The starting design is a 74-residue minibinder that lays its second strand alongside a strand of its target, a cupin domain-containing protein from Bacillales. Every structure and outcome here is computed, so changes in binding are predictions rather than measurements.

Target: MEIYRAYLQPNSTYYPEKHHHNTTELATIMSGTITININNESYILNQHDSISFSTDGTHSYANHTNDVVVLHIILKYEI

Starting design: LPNSFKKTFPLDPNISILEYAAVVGGHNVEVEIERHNDGSATVTITVDGEETIVEVDPDEESVTIFPEFDDDDQ

In silico complex, binder last:
């Protein structure tokens, strides 16, 4: 299990590397509002919102705001 | 022997600060990557409370760390 905290700059998009199979990502929004794209579906998350998904496909985090977005990301590797 | 942890971090220009934490072989590994306005980054690696600082040039797209779990009070 790995834990990340990322500070995503205003008006920018973060494209995480695609992990091999059996990886689960849990993202919690610590500050700001983020747009998450998972397998071509978009989700808008506000502060204290969380989303859990499989990272078998593509995903991205887009900050469409003028504030820094703070993300707390947990990666769990399943066998 | 020696047991080492190898981790590569992508240096994303849109991420100003990246903090990482894991437990590897019973050791606490923490990494902080702070990206500066000139595109360079400072990487602070903490293994069981002992810090190592690495400076990264602006052209680098990733950083690879090799924390060692030896007793380094030698």
């Amino acid at each position: 299990m790995e834990i990340y905290r990322a500070y995503l700059q205003p008006n920018s998009t973060y494209y995480p590397e695609k992990h091999h199979h059996n990886t689960t990502e849990l993202a919690t929004i610590m500050s700001g509002t983020i747009t998450i794209n998972i397998n071509n579906e978009s989700y808008i998350l506000n502060q204290h919102d969380s989303i859990s998904f499989s990272t078998d496909g593509t995903h991205s985090y887009a900050n469409h705001t003028n504030d820094v977005v703070v993300l707390h990301i947990i990666l769990k590797y399943e066998i | 022997l020696p047991n080492s942890f190898k981790k590569t971090f992508p240096l994303d220009p849109n991420i100003s600060i990246l903090e990482y934490a894991a437990v590897v072989g019973g050791h606490n590994v923490e990494v902080e990557i702070e990206r500066h306005n000139d595109g360079s980054a400072t990487v602070t690696i903490t293994v069981d409370g002992e810090e190592t600082i690495v400076e990264v040039d602006p052209d680098e797209e990733s950083v690879t760390i090799f924390p060692e779990f030896d007793d380094d009070d030698q």

Binder residues S16 to A21 run along target I3 to Y7, joined by backbone hydrogen bonds. At one end, binder N14 and I15 meet the stretch from target A6 to Y14. At the other, binder K7 and Y20 reach target E2 and Y4. Each mutant is built on the baseline, the best design so far, and compared with it.

What does A41H do, given that binder A41, on the fourth strand, has no lasting contact with the target? Predicted affinity rises, and this mutant becomes the baseline. The histidine makes no lasting contact either, so the interface doesn't explain the gain.

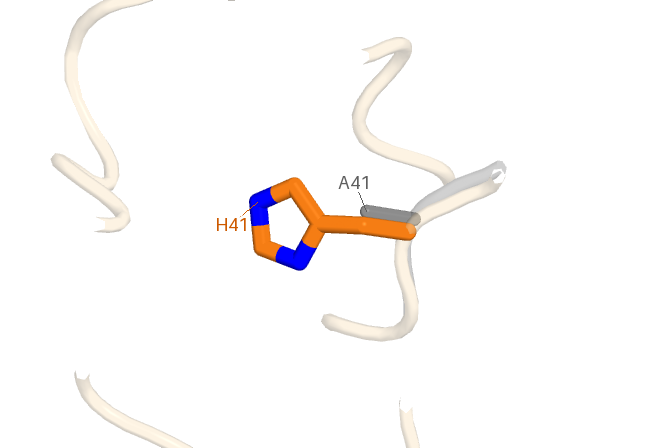
Binder swap A41H, with no target residue near enough to draw; close-ups show old side chains in gray, new ones in orange and target residues in blue. Each close-up shows one of several predicted models, with close polar atoms joined by dashes; the text follows the consensus of the predictions, so the two can differ.

How about K6E+A22T+V63I, where only A22 reaches the target, grazing M1 and E2? The combination is predicted to be neutral, and the baseline stays. T22 hydrogen-bonds to the backbone of target M1, E6 and I63 stay clear, and binder F9 slips off target Y4. A new hydrogen bond need not bring a net gain.

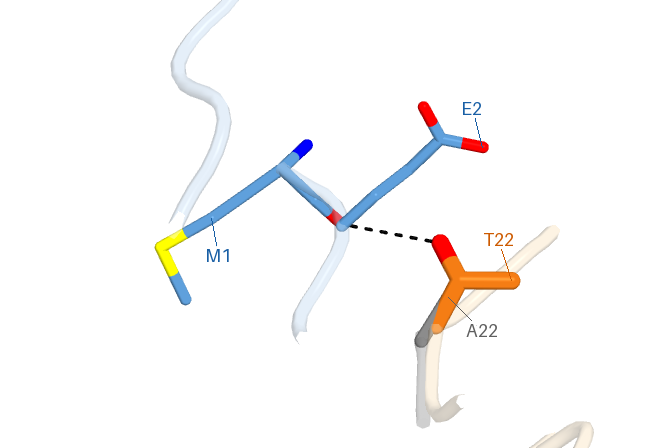
Binder swap A22T beside target M1 and E2.

Binder Y20 hydrogen-bonds to target E2 and rests against E2 and Y4, so what follows from Y20M? The mutant is predicted to bind more weakly. Methionine keeps the Y4 contact but loses E2, and binder F9 leaves Y4. A flexible side chain with no hydrogen-bond donor is probably a poor partner for that glutamate.

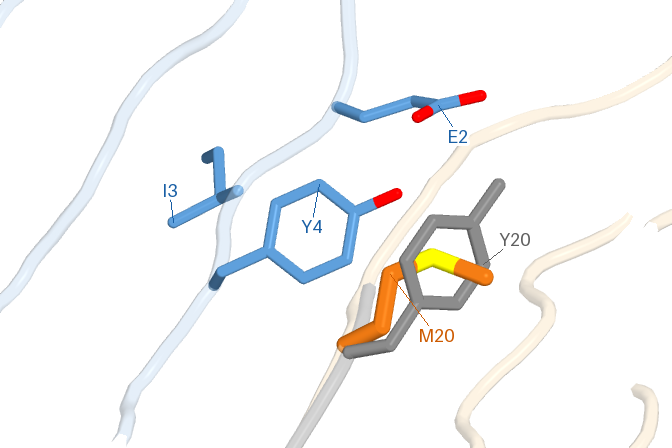
Binder swap Y20M with target E2, I3 and Y4.

What about E19R+Y20F+A22F? Besides the contacts of Y20 and A22 just described, binder E19 pairs with the backbone of target R5, lies against it and forms a salt bridge. Predicted affinity falls sharply, and the mutant has no reliable placement on the target. Setting arginine against arginine and removing the tyrosine hydroxyl are both plausible causes, but their effects can't be separated.

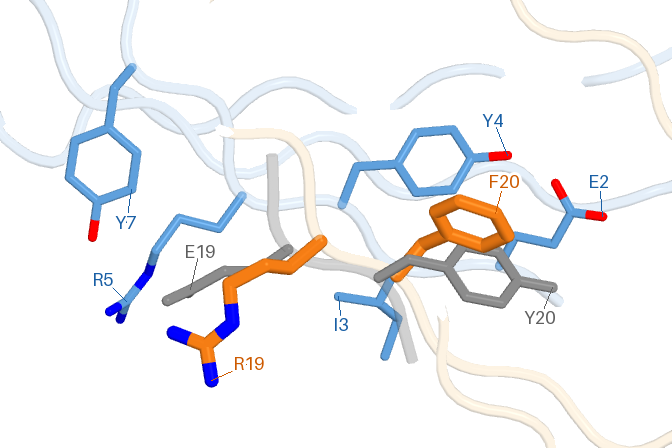
Binder swaps E19R and Y20F with target E2, I3, Y4, R5 and Y7.

Does N37D matter, in a binder loop that makes no regular contact? It is predicted to be tolerated, without improving on the baseline. The aspartate also stays off the target, though binder S16 no longer nestles against target Q9.

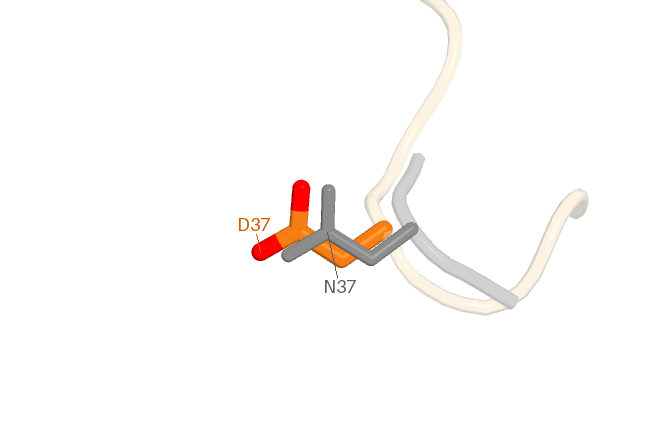
Binder swap N37D, with no target residue in range.

Binder L18 lies against target Y4 and A6; what happens with L18A? This is expected to be a much weaker binder. Alanine only brushes target R5 and A6, and binder E19 stops leaning on R5. The leucine's nonpolar bulk probably fills the space between the tyrosine ring and the small alanine, which a methyl group cannot do.

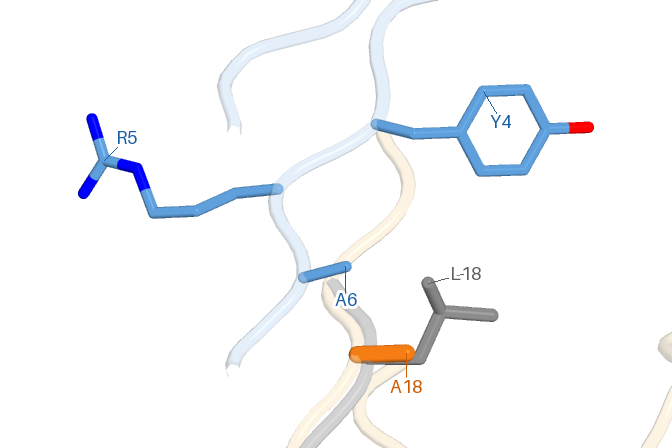
Binder swap L18A with target Y4, R5 and A6.

How does I15L+S16D+Y20W fare? Binder I15 sits against target A6, L8 and Y14, S16 hydrogen-bonds to Q9 and the Y7 backbone, and Y20 engages E2 and Y4. The set is predicted to be deleterious. D16 and W20 preserve their predecessors' contacts, while L15 loses A6. Elsewhere, binder P13 gains a backbone hydrogen bond to target Q9, and binder F9 leaves Y4. A poorer fit at position 15 is possible, but no single swap can be blamed.

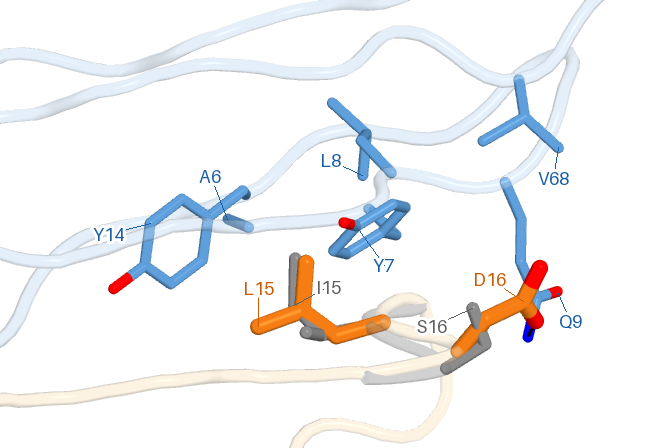
Binder swaps I15L and S16D with target A6, Y7, L8, Q9, Y14 and V68.

And D12N+S16A+A21Q, where D12 touches target Y14, S16 bonds to Y7 and Q9, and A21 pairs with the backbone of I3? Predicted affinity holds level, so the baseline stands. N12 still touches Y14 and the backbone pairing survives, but A16 only rests on Q9, without a hydrogen bond. Binder I15 also loses target A6, and binder E19 stops leaning on R5. The serine hydroxyl looks dispensable, and losing A6 is apparently not always costly.

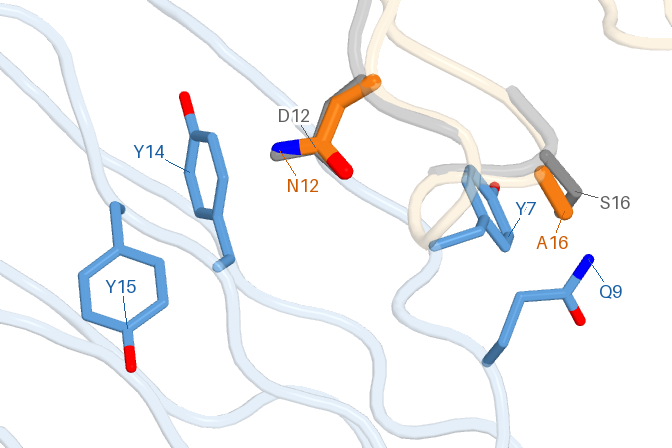
Binder swaps S16A and D12N with target Y7, Q9, Y14 and Y15.

What does K6E do alone, reversing a binder charge that has no steady partner on the target? The swap is predicted to be neutral and is set aside. Glutamate finds no partner either, which likely explains why the sign of the charge matters so little.

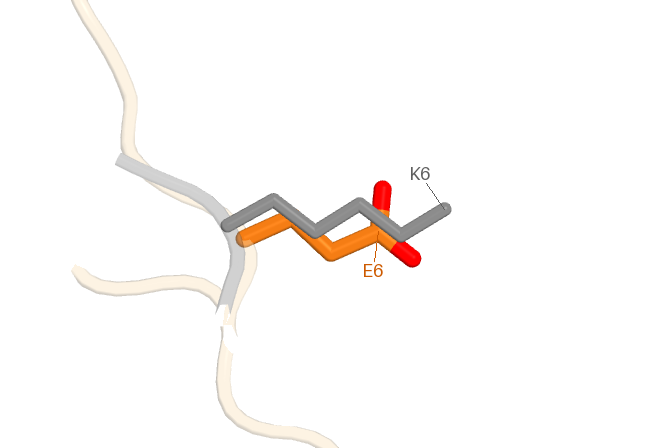
Binder swap K6E, with no target residue nearby.

Binder P10 rests on target E17, so what comes of P10I? Predicted binding is essentially unchanged, as is the baseline. Isoleucine keeps that contact and adds a backbone hydrogen bond to E17, plausibly because it has the amide hydrogen that proline lacks. Meanwhile, binder S16 no longer lies snugly against target Q9.

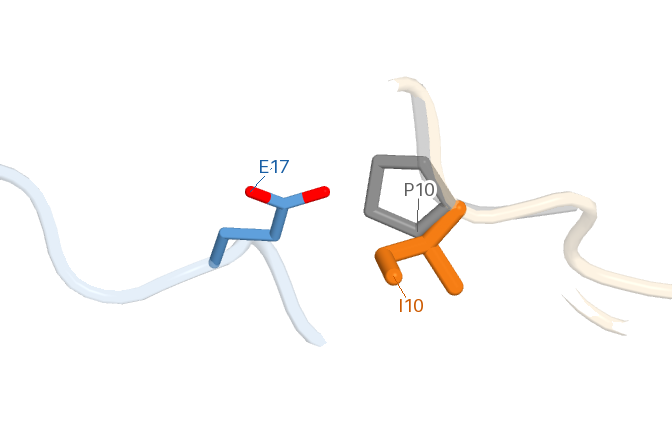
Binder swap P10I beside target E17.

What of P58A+E61K+P67V, which changes two loop residues and one in the sixth strand, none in steady contact with the target? The mutant is predicted to bind more tightly and becomes the baseline. The new residues also stay off the target, and binder F9 eases away from Y4. An effect on the binder's own fold is conceivable, but the contacts offer no explanation and single out no swap.

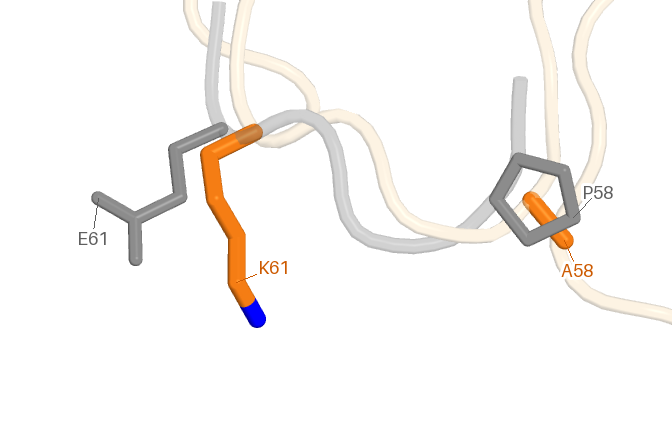
Binder swaps P58A and E61K, with no target residue close enough to show.

Where does K7P+E19V+Y20W lead? Binder K7 forms a salt bridge with target E2 and a hydrogen bond to Y4, E19 pairs with the R5 backbone, and Y20 meets E2 and Y4. Predicted affinity falls steeply. V19 and W20 retain their contacts, whereas P7 loses hold of the target. That makes the lysine's removal the leading suspect, perhaps worsened by proline in a strand, though the other swaps may contribute.

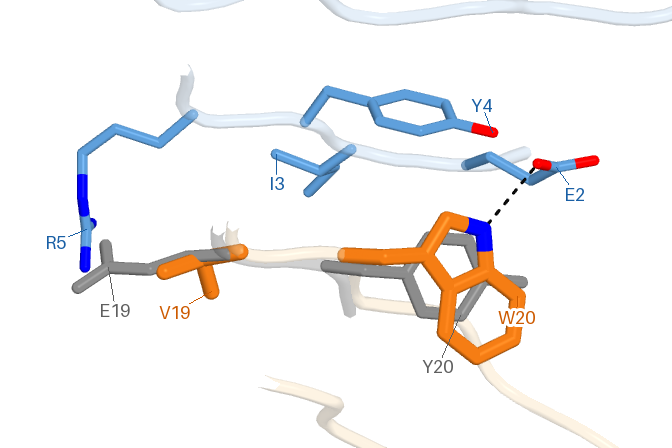
Binder swaps Y20W and E19V with target E2, I3, Y4 and R5.

In the baseline, binder F9 and D12 only skim target Y4 and Y14, while E19 pairs with R5; what does F9L+D12T+E19P do? It is predicted to be severely damaging, and no dependable bound arrangement emerges. Proline cannot donate a backbone hydrogen bond, so it may break the strand pairing, although it isn't tested alone.

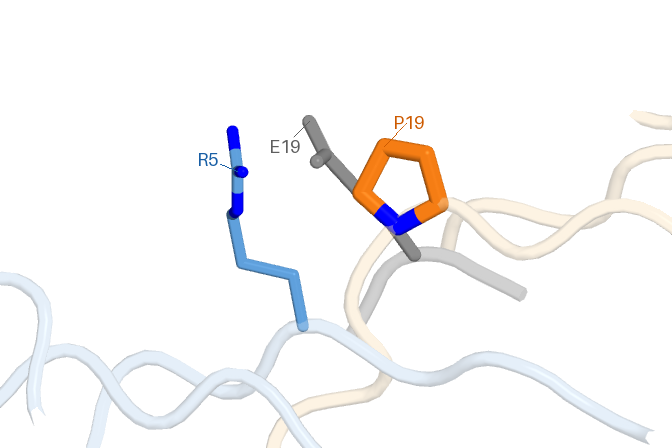
Binder swap E19P beside target R5, with the mutant overlaid on the earlier design's pose.

What happens with I15W, at the binder residue that sits against target A6, L8 and Y14? The mutant is predicted to bind far more weakly, and its position on the target becomes uncertain. Tryptophan is hydrophobic too, but its broad, rigid ring is probably too large for a spot that accommodates isoleucine.

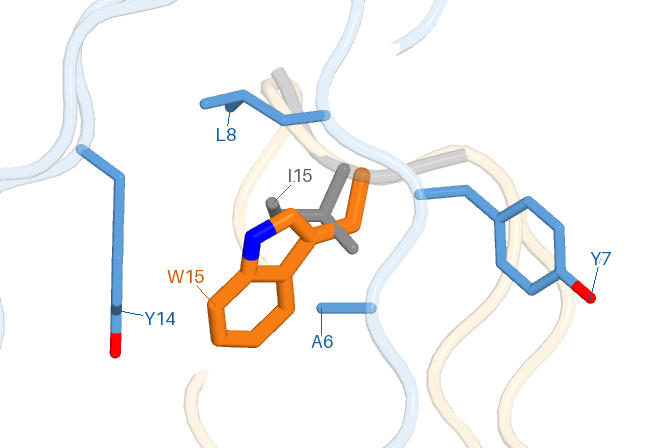
Binder swap I15W with target A6, Y7, L8 and Y14.

How about F9R+P10V+I17V? Binder F9 and P10 lightly touch target Y4 and E17, while I17 pairs with the backbone of Y7 and lies against that residue. A much weaker binder is expected, with no trustworthy pose. Valine may cover the tyrosine less well, or arginine may unsettle the binder's first strand, but the cause remains open.

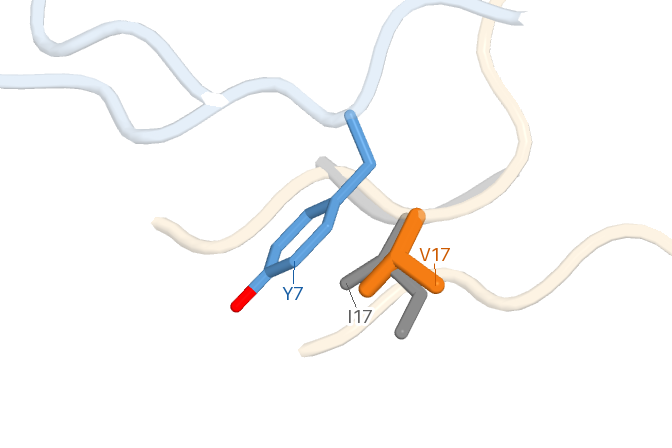
Binder swap I17V beside target Y7.

Binder A21 holds target I3 through its backbone, so what does A21S change? It is predicted to be tolerated, with no gain to carry forward. Serine keeps the same hydrogen bonding, as glutamine did, suggesting that the main chain does the work here.

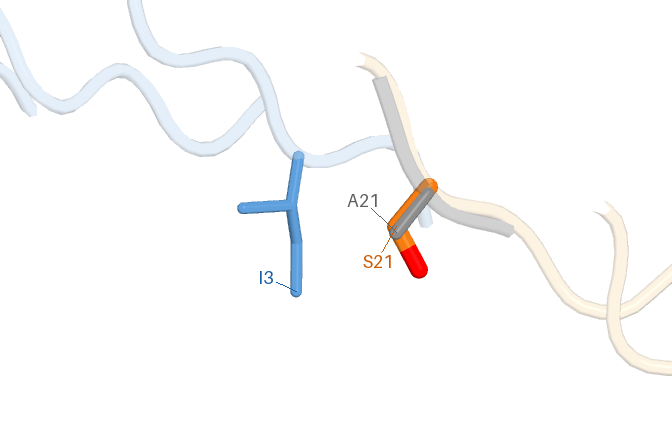
Binder swap A21S beside target I3.

And P10D+I15T+E19F, where P10 grazes target E17, I15 contacts A6, L8 and Y14, and E19 pairs with R5? The combination is predicted to be strongly deleterious, leaving no credible docked structure. Threonine brings a smaller, polar side chain to a nonpolar patch, and aspartate may repel target E17. Either could contribute, as could the phenylalanine.

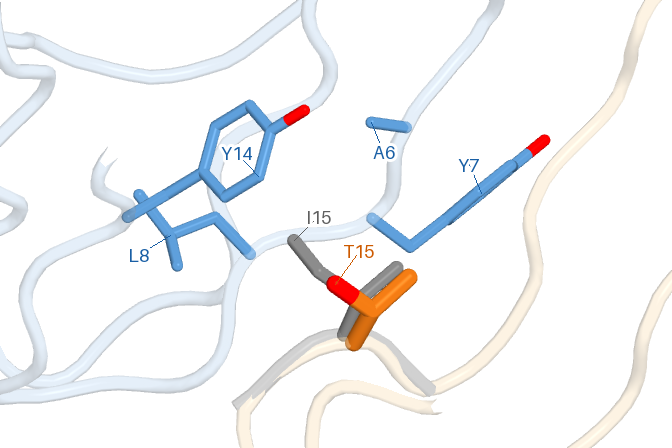
Binder swap I15T with target A6, Y7, L8 and Y14, the mutant superimposed on the earlier design's pose.

The best design overall carries A41H+P58A+E61K+P67V. It is predicted to bind far more tightly than the start, with a confidently modelled interface, although none of these swaps makes steady contact with the target.

Final design: LPNSFKKTFPLDPNISILEYAAVVGGHNVEVEIERHNDGSHTVTITVDGEETIVEVDADEKSVTIFVEFDDDDQ

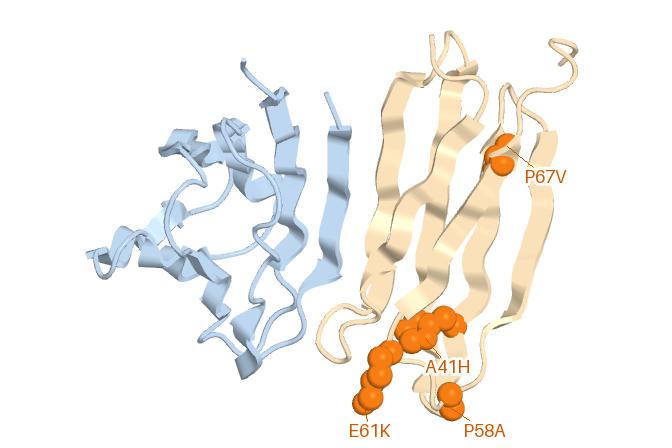
The whole final complex, with the target in pale blue, the binder in pale orange and side chains that differ from the start as orange spheres.

What, then, does this target want? The predictions favor a binder strand whose backbone pairs with target I3, R5 and Y7, followed along the target by binder N14 bonding to Q9 and T13. Single swaps support a substantial nonpolar side chain at binder position 18 against target Y4 and A6, a compact hydrophobic one at 15 against A6, L8 and Y14, and tyrosine at 20 to meet E2 and Y4. Combined swaps suggest, less firmly, keeping binder K7 for target E2, I17 for Y7 and E19 opposite R5. Binder positions 16 and 21 appear more forgiving so long as their backbone pairing holds.

The predictions disfavor shrinking L18, putting tryptophan at 15 or methionine at 20, and probably also proline at 7 or 19 and a positive charge facing target R5. Extra hydrogen bonds at the margins bring no clear predicted benefit, while the predicted gains come from swaps away from the target that leave the central contacts intact.